The target is a bacterial gamma-glutamylcyclotransferase AIG2-like domain-containing protein.

Target sequence: MKQYYLAYGSNLNLRQMEWRCPTAKAVGTAVIKDYELLFKGSKTGAYLTIEPKVGAEVPVAVWSVEPADEQRLDVYEGYPAFYYKAELDLPVRYFSGKTVARTAFVYIMHEERPLGLPSGSYVRTCLEGYRNFGFDESILLTALDNSRRVANESG

Starting nanobody, numbered sequentially along its chain: QVQLVQSGGGLVQAGGSLRLSCAASVRLSSINLIGWYRQAPGKQRELVADITSAGSANYADSGKGRFTISRDNAKNTVYLQMNRLKPEDTAVYYCHAHYFSDGPEHAWGQGTQVTVSS

Predicted structure:
């Protein structure tokens, strides 16, 4: 049975997603309300996640995925150890022109990880994704500025 | 750090077969995804086939039906069997592993030339 997947990071990049999940199809966009976008760290760099924040919003692409696509996404995301999955109910604005409420899953990084500085190439991949979907790039740049501000605080 | 050592390339006539090998320095079960990319001169690197730690294989359209990826867990080795080779399959083939330590990691093999003559 097909599932709906919400992408807010590098899987907004159409070329990357074609590579990772060749049977997935972008069907529309949505907005995750009361969540903020963050770059959080690991030894290999920082990667995007979302966490609750009243008044904030995160734009997402909505992908229709087959079970095999989800299994591959789990692999790429290091589920369940690096990212976990959550389900959200939200209105999906289909490219066909209709808005329909759907249940969709999203990957969220475990919250104990600190803010971190992403690589330039990761940021570029995510920015291309934002441009693919016409999303407000200031959301991504705010997440990056937040990480830069924290990194510059020397205590 | 995972190390990948490739073997098995070479020159073959169109219609022929080759088997590529990629030996990992760790157990294959500790590698989330392992497989093969290829890059022809003047082209972008592209996925050929990969296989998850659970044994689920995926194939790019260019080799679907002709290529088979498989694992030998005892030898920590992944194989790409390539049948009915075409001149268009000529490329350098790279083994790639995606795995997690503290976060996502990637390892690449040294590359193996495959040349298919008409």
């Amino acid at each position: 049975m097909k599932q709906y997947y919400l992408a807010y990071g590098s899987n907004l990049n159409l070329r990357q997603m074609e590579w990772r999940c060749p049977t997935a199809k972008a069907v529309g966009t949505a907005v995750i309300k009361d969540y903020e976008l963050l770059f959080k760290g690991s030894k290999t760099g920082a990667y995007l996640t979302i966490e609750p924040k009243v008044g904030a919003e995160v734009p997402v692409a909505v992908w229709s995925v087959e079970p095999a696509d989800e299994q591959r996404l789990d692999v790429y995301e290091g589920y369940p150890a690096f990212y976990y999955k959550a389900e959200l109910d939200l209105p999906v604005r289909y490219f066909s022109g209709k808005t329909v409420a759907r249940t969709a899953f999203v990957y969220i990084m475990h919250e104990e990880r600190p803010l971190g500085l992403p690589s330039g190439s990761y940021v570029r991949t995510c920015l291309e994704g934002y441009r693919n979907f016409g999303f407000d790039e200031s959301i991504l740049l705010t997440a990056l500025d937040n990480s830069r501000r924290v990194a510059n605080e020397s205590g | 750090q995972v190390q990948l050592v490739q073997s098995g390339g070479g020159l073959v006539q169109a219609g022929g077969s080759l088997r590529l090998s990629c030996a990992a320095s760790v157990r294959l079960s500790s590698i989330n995804l392992i497989g093969w990319y290829r890059q022809a001169p003047g082209k972008q690197r592209e996925l050929v086939a990969d296989i998850t730690s659970a044994g689920s294989a995926n194939y790019a359209d260019s080799g679907k039906g002709r290529f088979t990826i498989s694992r030998d867990n005892a030898k920590n080795t992944v194989y790409l069997q390539m049948n009915r080779l075409k001149p268009e399959d000529t490329a350098v083939y790279y083994c790639h592993a995606h795995y997690f330590s503290d976060g996502p990691e990637h390892a690449w093999g040294q590359g193996t030339q495959v040349t298919v003559s008409s």

Every structure and effect described here is predicted by computer rather than measured.

The first step changes the binder's aspartate 50 to threonine, in CDR2, and is predicted to weaken binding greatly. Asp50 forms a salt bridge with Arg72, on a target helix, whereas the Thr50 variant cannot be placed reliably on the target. Threonine is similar in size but neutral, so the lost charge pair is the likely cause.

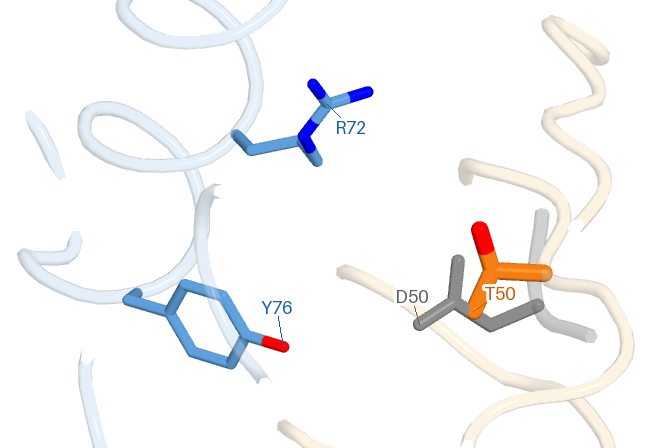
Aspartate 50 to threonine near target Arg72 and Tyr76, with the old side chain gray, the new one orange and the target's residues blue. Here and below, any dashes link polar atoms that lie close in one sampled model; a bond that most other predictions lack is treated as absent in the text.

Changing aspartate 50 to tyrosine is predicted to weaken binding sharply. No dependable complex emerges. Tyrosine can form hydrogen bonds, but it cannot replace the salt bridge to target Arg72, and its ring may crowd the site. Asp50 stays.

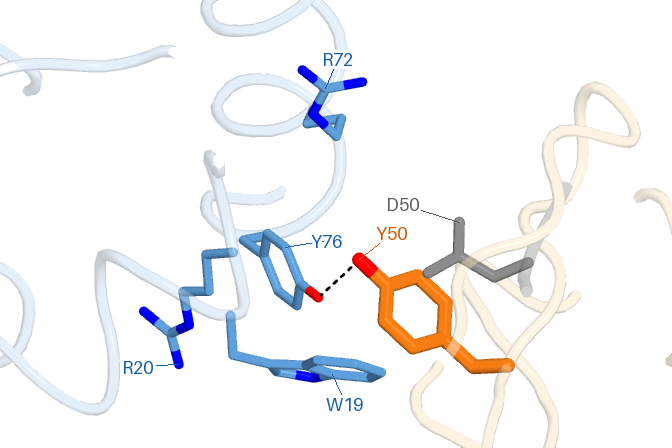
Aspartate 50 to tyrosine, with target Trp19, Arg20, Arg72 and Tyr76.

In CDR3, editing phenylalanine 100 to tyrosine leaves predicted binding about the same. Phe100 rests against the target's Tyr76, Glu77, Gly78 and Phe82, where a helix gives way to a loop. Tyr100 packs against the last three and hydrogen-bonds to the backbone of Tyr76 and Glu77, but the binder's Pro104 loses its backbone hydrogen bond to target Thr44. Gains and losses may cancel, and the edit is not kept.

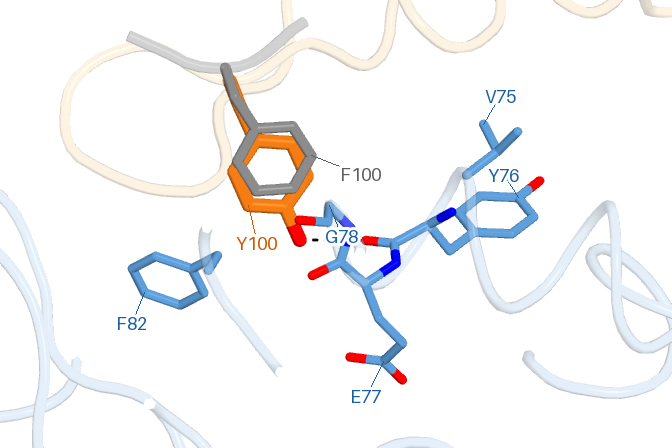
Phenylalanine 100 to tyrosine, with target Val75 through Gly78 and Phe82.

The next step, glutamate 105 to proline in CDR3, is predicted to weaken binding severely. Glu105 lies against Thr44 in a target loop, while the variant has no trustworthy bound position. Proline restricts the backbone and lacks an amide hydrogen, so it may distort CDR3. The parent sequence is unchanged.

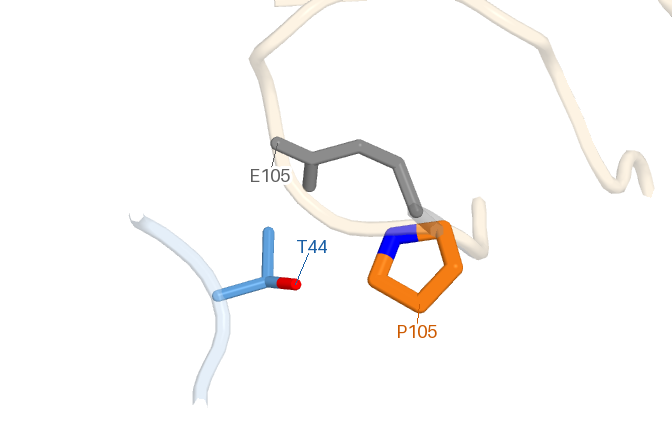
Glutamate 105 to proline beside target Thr44, with the variant superimposed on the parent's pose.

One step combines asparagine 32 to alanine in CDR1, asparagine 58 to serine in CDR2 and proline 104 to arginine in CDR3, and binding is predicted to weaken greatly. In the parent, Asn32 grazes target Val75, Asn58 leans on Arg72, and Pro104 sits against Tyr47 and Phe82 while its backbone bonds to Thr44. The variant's contacts are too uncertain to read. A long, charged arginine may suit that aromatic patch poorly, but no single edit can be blamed, and all are dropped.

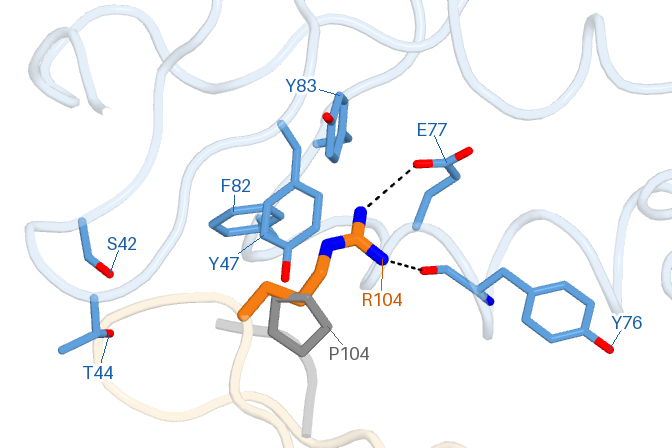
Proline 104 to arginine, with target residues including Thr44, Tyr47 and Phe82.

Changing threonine 52 to phenylalanine, in CDR2, is predicted to weaken binding. Thr52 contacts target Val75, and Phe52 extends this to Gln71 and Arg72. Elsewhere, the binder's Gln44 gains packing against target Arg15, and His98 against Val75. These added contacts do not explain the loss, though the rigid ring may fit awkwardly against the helix. The edit is discarded.

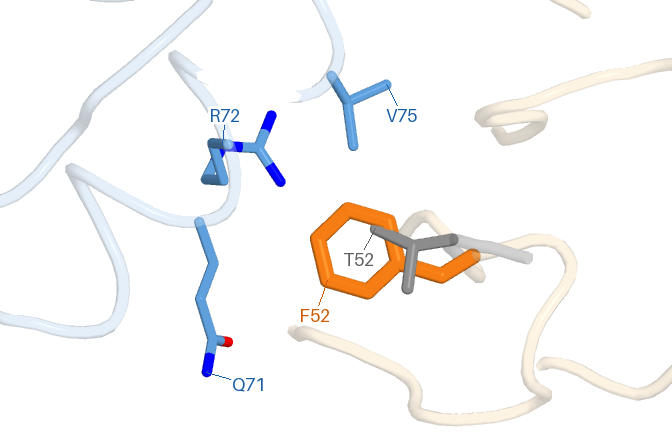
Threonine 52 to phenylalanine, with target Gln71, Arg72 and Val75.

Changing threonine 52 to isoleucine is predicted to strengthen binding. Ile52 keeps the contact with target Val75 and also reaches Gln71. Isoleucine branches like threonine but is slightly larger and wholly nonpolar, which plausibly suits valine without the bulk of a ring. This variant becomes the parent sequence.

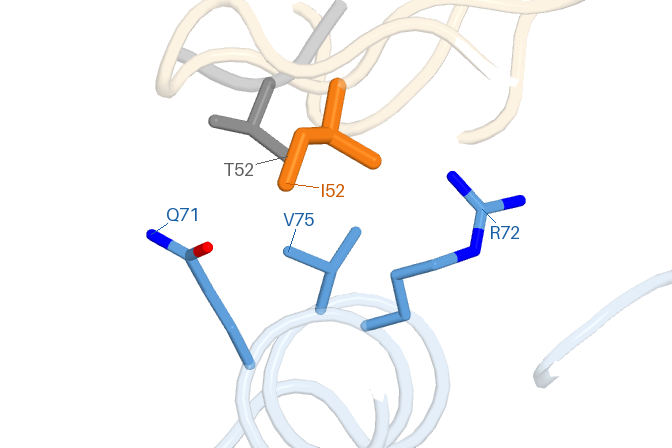
Threonine 52 to isoleucine, with target Gln71, Arg72 and Val75.

Also in CDR2, serine 56 to histidine makes no appreciable difference to predicted binding. Ser56 has no consistent partner, and His56 only brushes target Arg72, probably too lightly to matter. The parent sequence keeps serine.

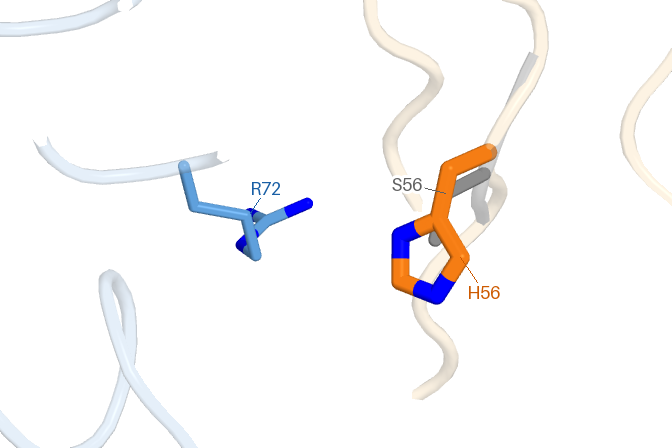
Serine 56 to histidine, with target Arg72.

The next step joins serine 56 to histidine with two CDR3 edits, histidine 98 to leucine and phenylalanine 100 to tryptophan, and is predicted to strengthen binding. His56 makes only glancing contact with target Ala68. Where His98 packs against target Tyr76 and hydrogen-bonds to its backbone, Leu98 gives up the bond and covers both Val75 and Tyr76. Trp100 still lies against Glu77, Gly78 and Phe82, exchanging packing on Tyr76 for a hydrogen bond to the Val75 backbone. The binder's Pro104 loses touch with Phe82.

Leucine may better match the nonpolar face of the helix, while tryptophan offers both a broad ring and a hydrogen-bond donor. Since His56 alone changes little, the CDR3 pair is the likelier source of the gain, though their shares cannot be separated. All three edits enter the parent sequence.

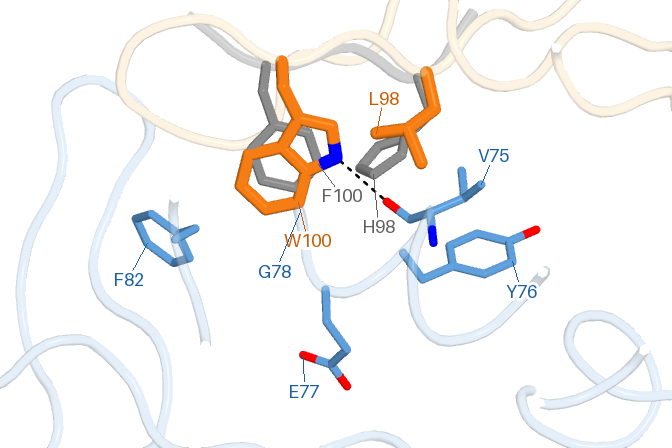
Phenylalanine 100 to tryptophan and histidine 98 to leucine, with target Val75 through Gly78 and Phe82.

Together, leucine 33 to arginine in CDR1, and tryptophan 100 to proline and aspartate 102 to asparagine in CDR3, are predicted to weaken binding drastically. In the parent, Leu33 touches target Tyr76, Trp100 covers the end of the helix, and Asp102 engages Lys43 and forms a salt bridge with Arg113. The variant yields no credible complex. Adding charge at a nonpolar contact, removing a large ring and neutralizing an acid could each do harm, and none is kept.

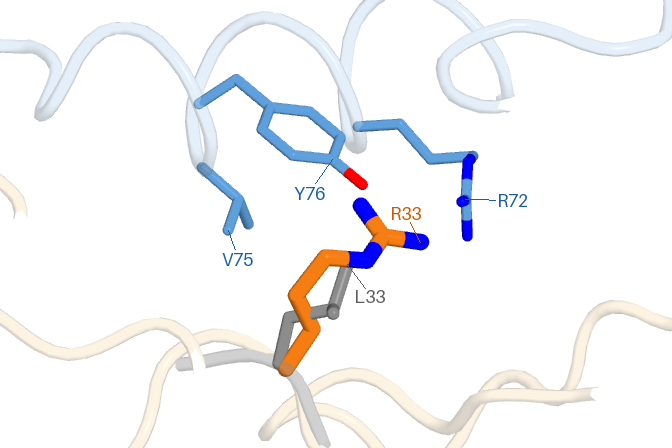
Leucine 33 to arginine near target Arg72, Val75 and Tyr76, with the variant superimposed on the parent's pose.

With the single edit aspartate 102 to histidine, binding is predicted to weaken. Asp102 hydrogen-bonds to the backbone of target Lys43 and pairs with Arg113, whereas His102 merely skims Ser42, Phe82 and Arg113. The bond from the binder's Pro104 to target Thr44 also disappears. These positively charged loop residues appear to prefer a small acidic partner, and Asp102 stays.

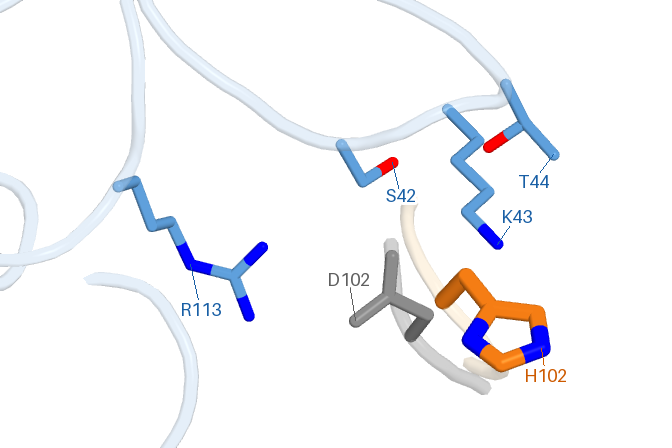
Aspartate 102 to histidine, with target Ser42, Lys43, Thr44 and Arg113.

Editing glutamate 105 to phenylalanine is predicted to strengthen binding. Glu105 packs only against target Thr44, while Phe105 spans Lys43 too. The ring probably benefits from the nonpolar parts of these polar residues, such as lysine's carbon chain and threonine's methyl group. Nearby, the binder's Trp100 gains contact with target Tyr76. Asp102 now bonds to Lys43 backbone to backbone, and loses its backbone bond to Arg113 while keeping the salt bridge. Phe105 is carried forward.

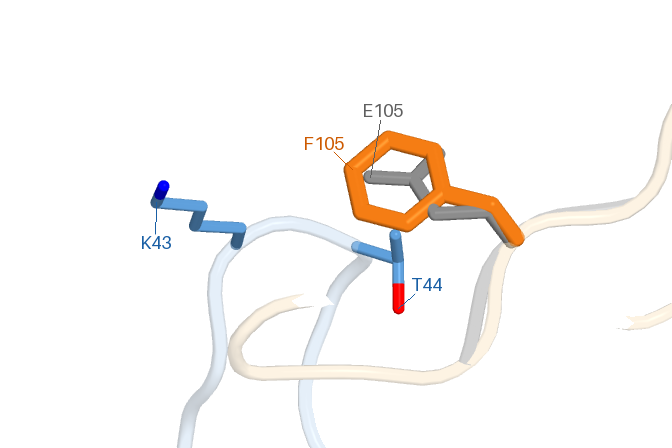
Glutamate 105 to phenylalanine, with target Lys43 and Thr44.

A step combining aspartate 50 to asparagine with the CDR3 edits serine 101 to leucine and aspartate 102 to arginine is predicted to weaken binding greatly. Asn50 holds target Arg72 by a hydrogen bond in place of the salt bridge. Leu101 loses serine's faint contact with Lys43, and Arg102 meets Arg113 only through its own backbone. The binder's His56 gains contacts with Ala68 and Arg72, but Trp100 slips off Tyr76 and Phe105 off Lys43. Losing both salt bridges is a plausible cause, consistent with the earlier single edits, although this step isolates neither. The parent sequence stands.

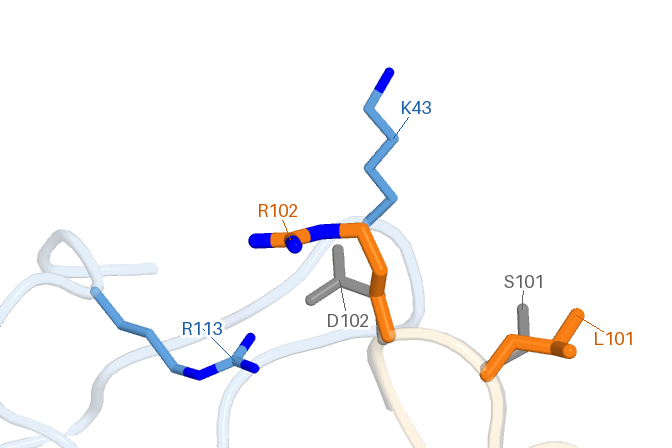
Aspartate 102 to arginine and serine 101 to leucine, with target Lys43 and Arg113.

In CDR1, leucine 33 to alanine is predicted to weaken binding. Leu33 packs against target Val75 and Tyr76, which alanine's methyl group scarcely reaches. A new hydrogen bond from the binder's Asp50 to Tyr76 apparently fails to make up for the lost nonpolar contact. Leucine is retained.

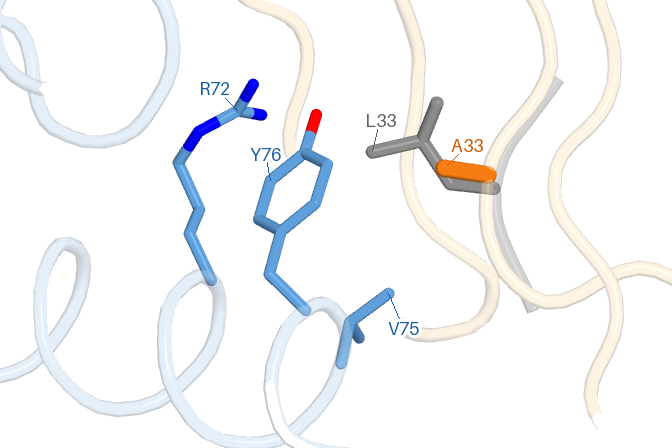
Leucine 33 to alanine, with target Arg72, Val75 and Tyr76.

Changing isoleucine 52 to threonine, the starting residue, is predicted to weaken binding. Ile52 rests on target Gln71 and Val75, while Thr52 only grazes Val75. Isoleucine's advantage thus persists after the other edits, probably through its fuller cover of the helix, and it stays.

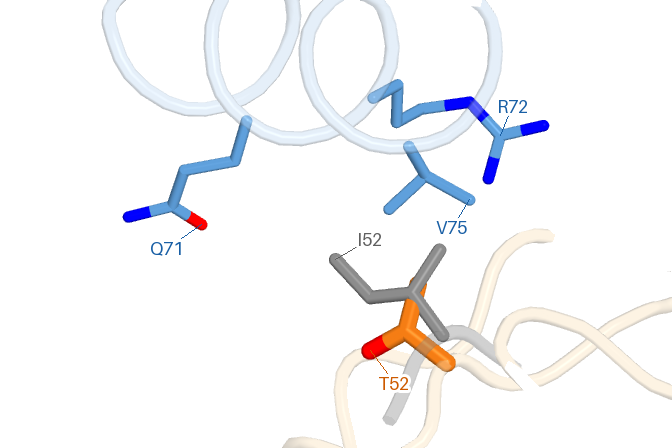
Isoleucine 52 to threonine, with target Gln71, Arg72 and Val75.

The best design carries threonine 52 to isoleucine, serine 56 to histidine, histidine 98 to leucine, phenylalanine 100 to tryptophan and glutamate 105 to phenylalanine. It is predicted to bind far more strongly than the starting nanobody, in a confidently modelled complex.

Final sequence: QVQLVQSGGGLVQAGGSLRLSCAASVRLSSINLIGWYRQAPGKQRELVADIISAGHANYADSGKGRFTISRDNAKNTVYLQMNRLKPEDTAVYYCHALYWSDGPFHAWGQGTQVTVSS

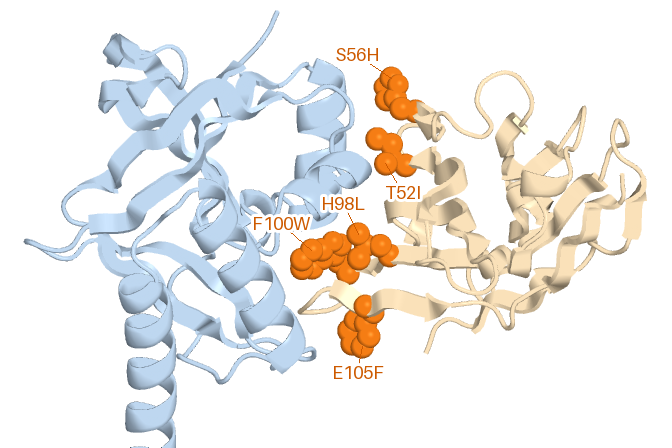
The whole final complex, with the target pale blue, the binder pale orange and side chains that differ from the start as orange spheres.

Against this target, the predictions favor nonpolar packing supported by two acidic anchors: binder Asp50 facing target Arg72, and binder Asp102 facing target Lys43 and Arg113. The target's helical patch at Val75 and Tyr76 suits medium-sized aliphatic side chains at binder positions 33 and 52, and perhaps 98. Position 100 accommodates an aromatic ring at the helix's end, with tryptophan favored only as part of a combined edit, and phenylalanine at 105 suits the target's Lys43 and Thr44. In the final model, binder Leu47 meets target Trp19, His56 hydrogen-bonds to Gln71, Asn58 lies against Arg72, and Pro104 contacts Thr44 and Tyr47, though no step shows an individual benefit from these contacts.

The predictions argue against replacing either aspartate, shrinking Leu33, using threonine or a bulky phenylalanine at 52, and putting proline at 105. Arginine at 33 or 104 and proline at 100 are also suspect, although each appears only alongside other edits.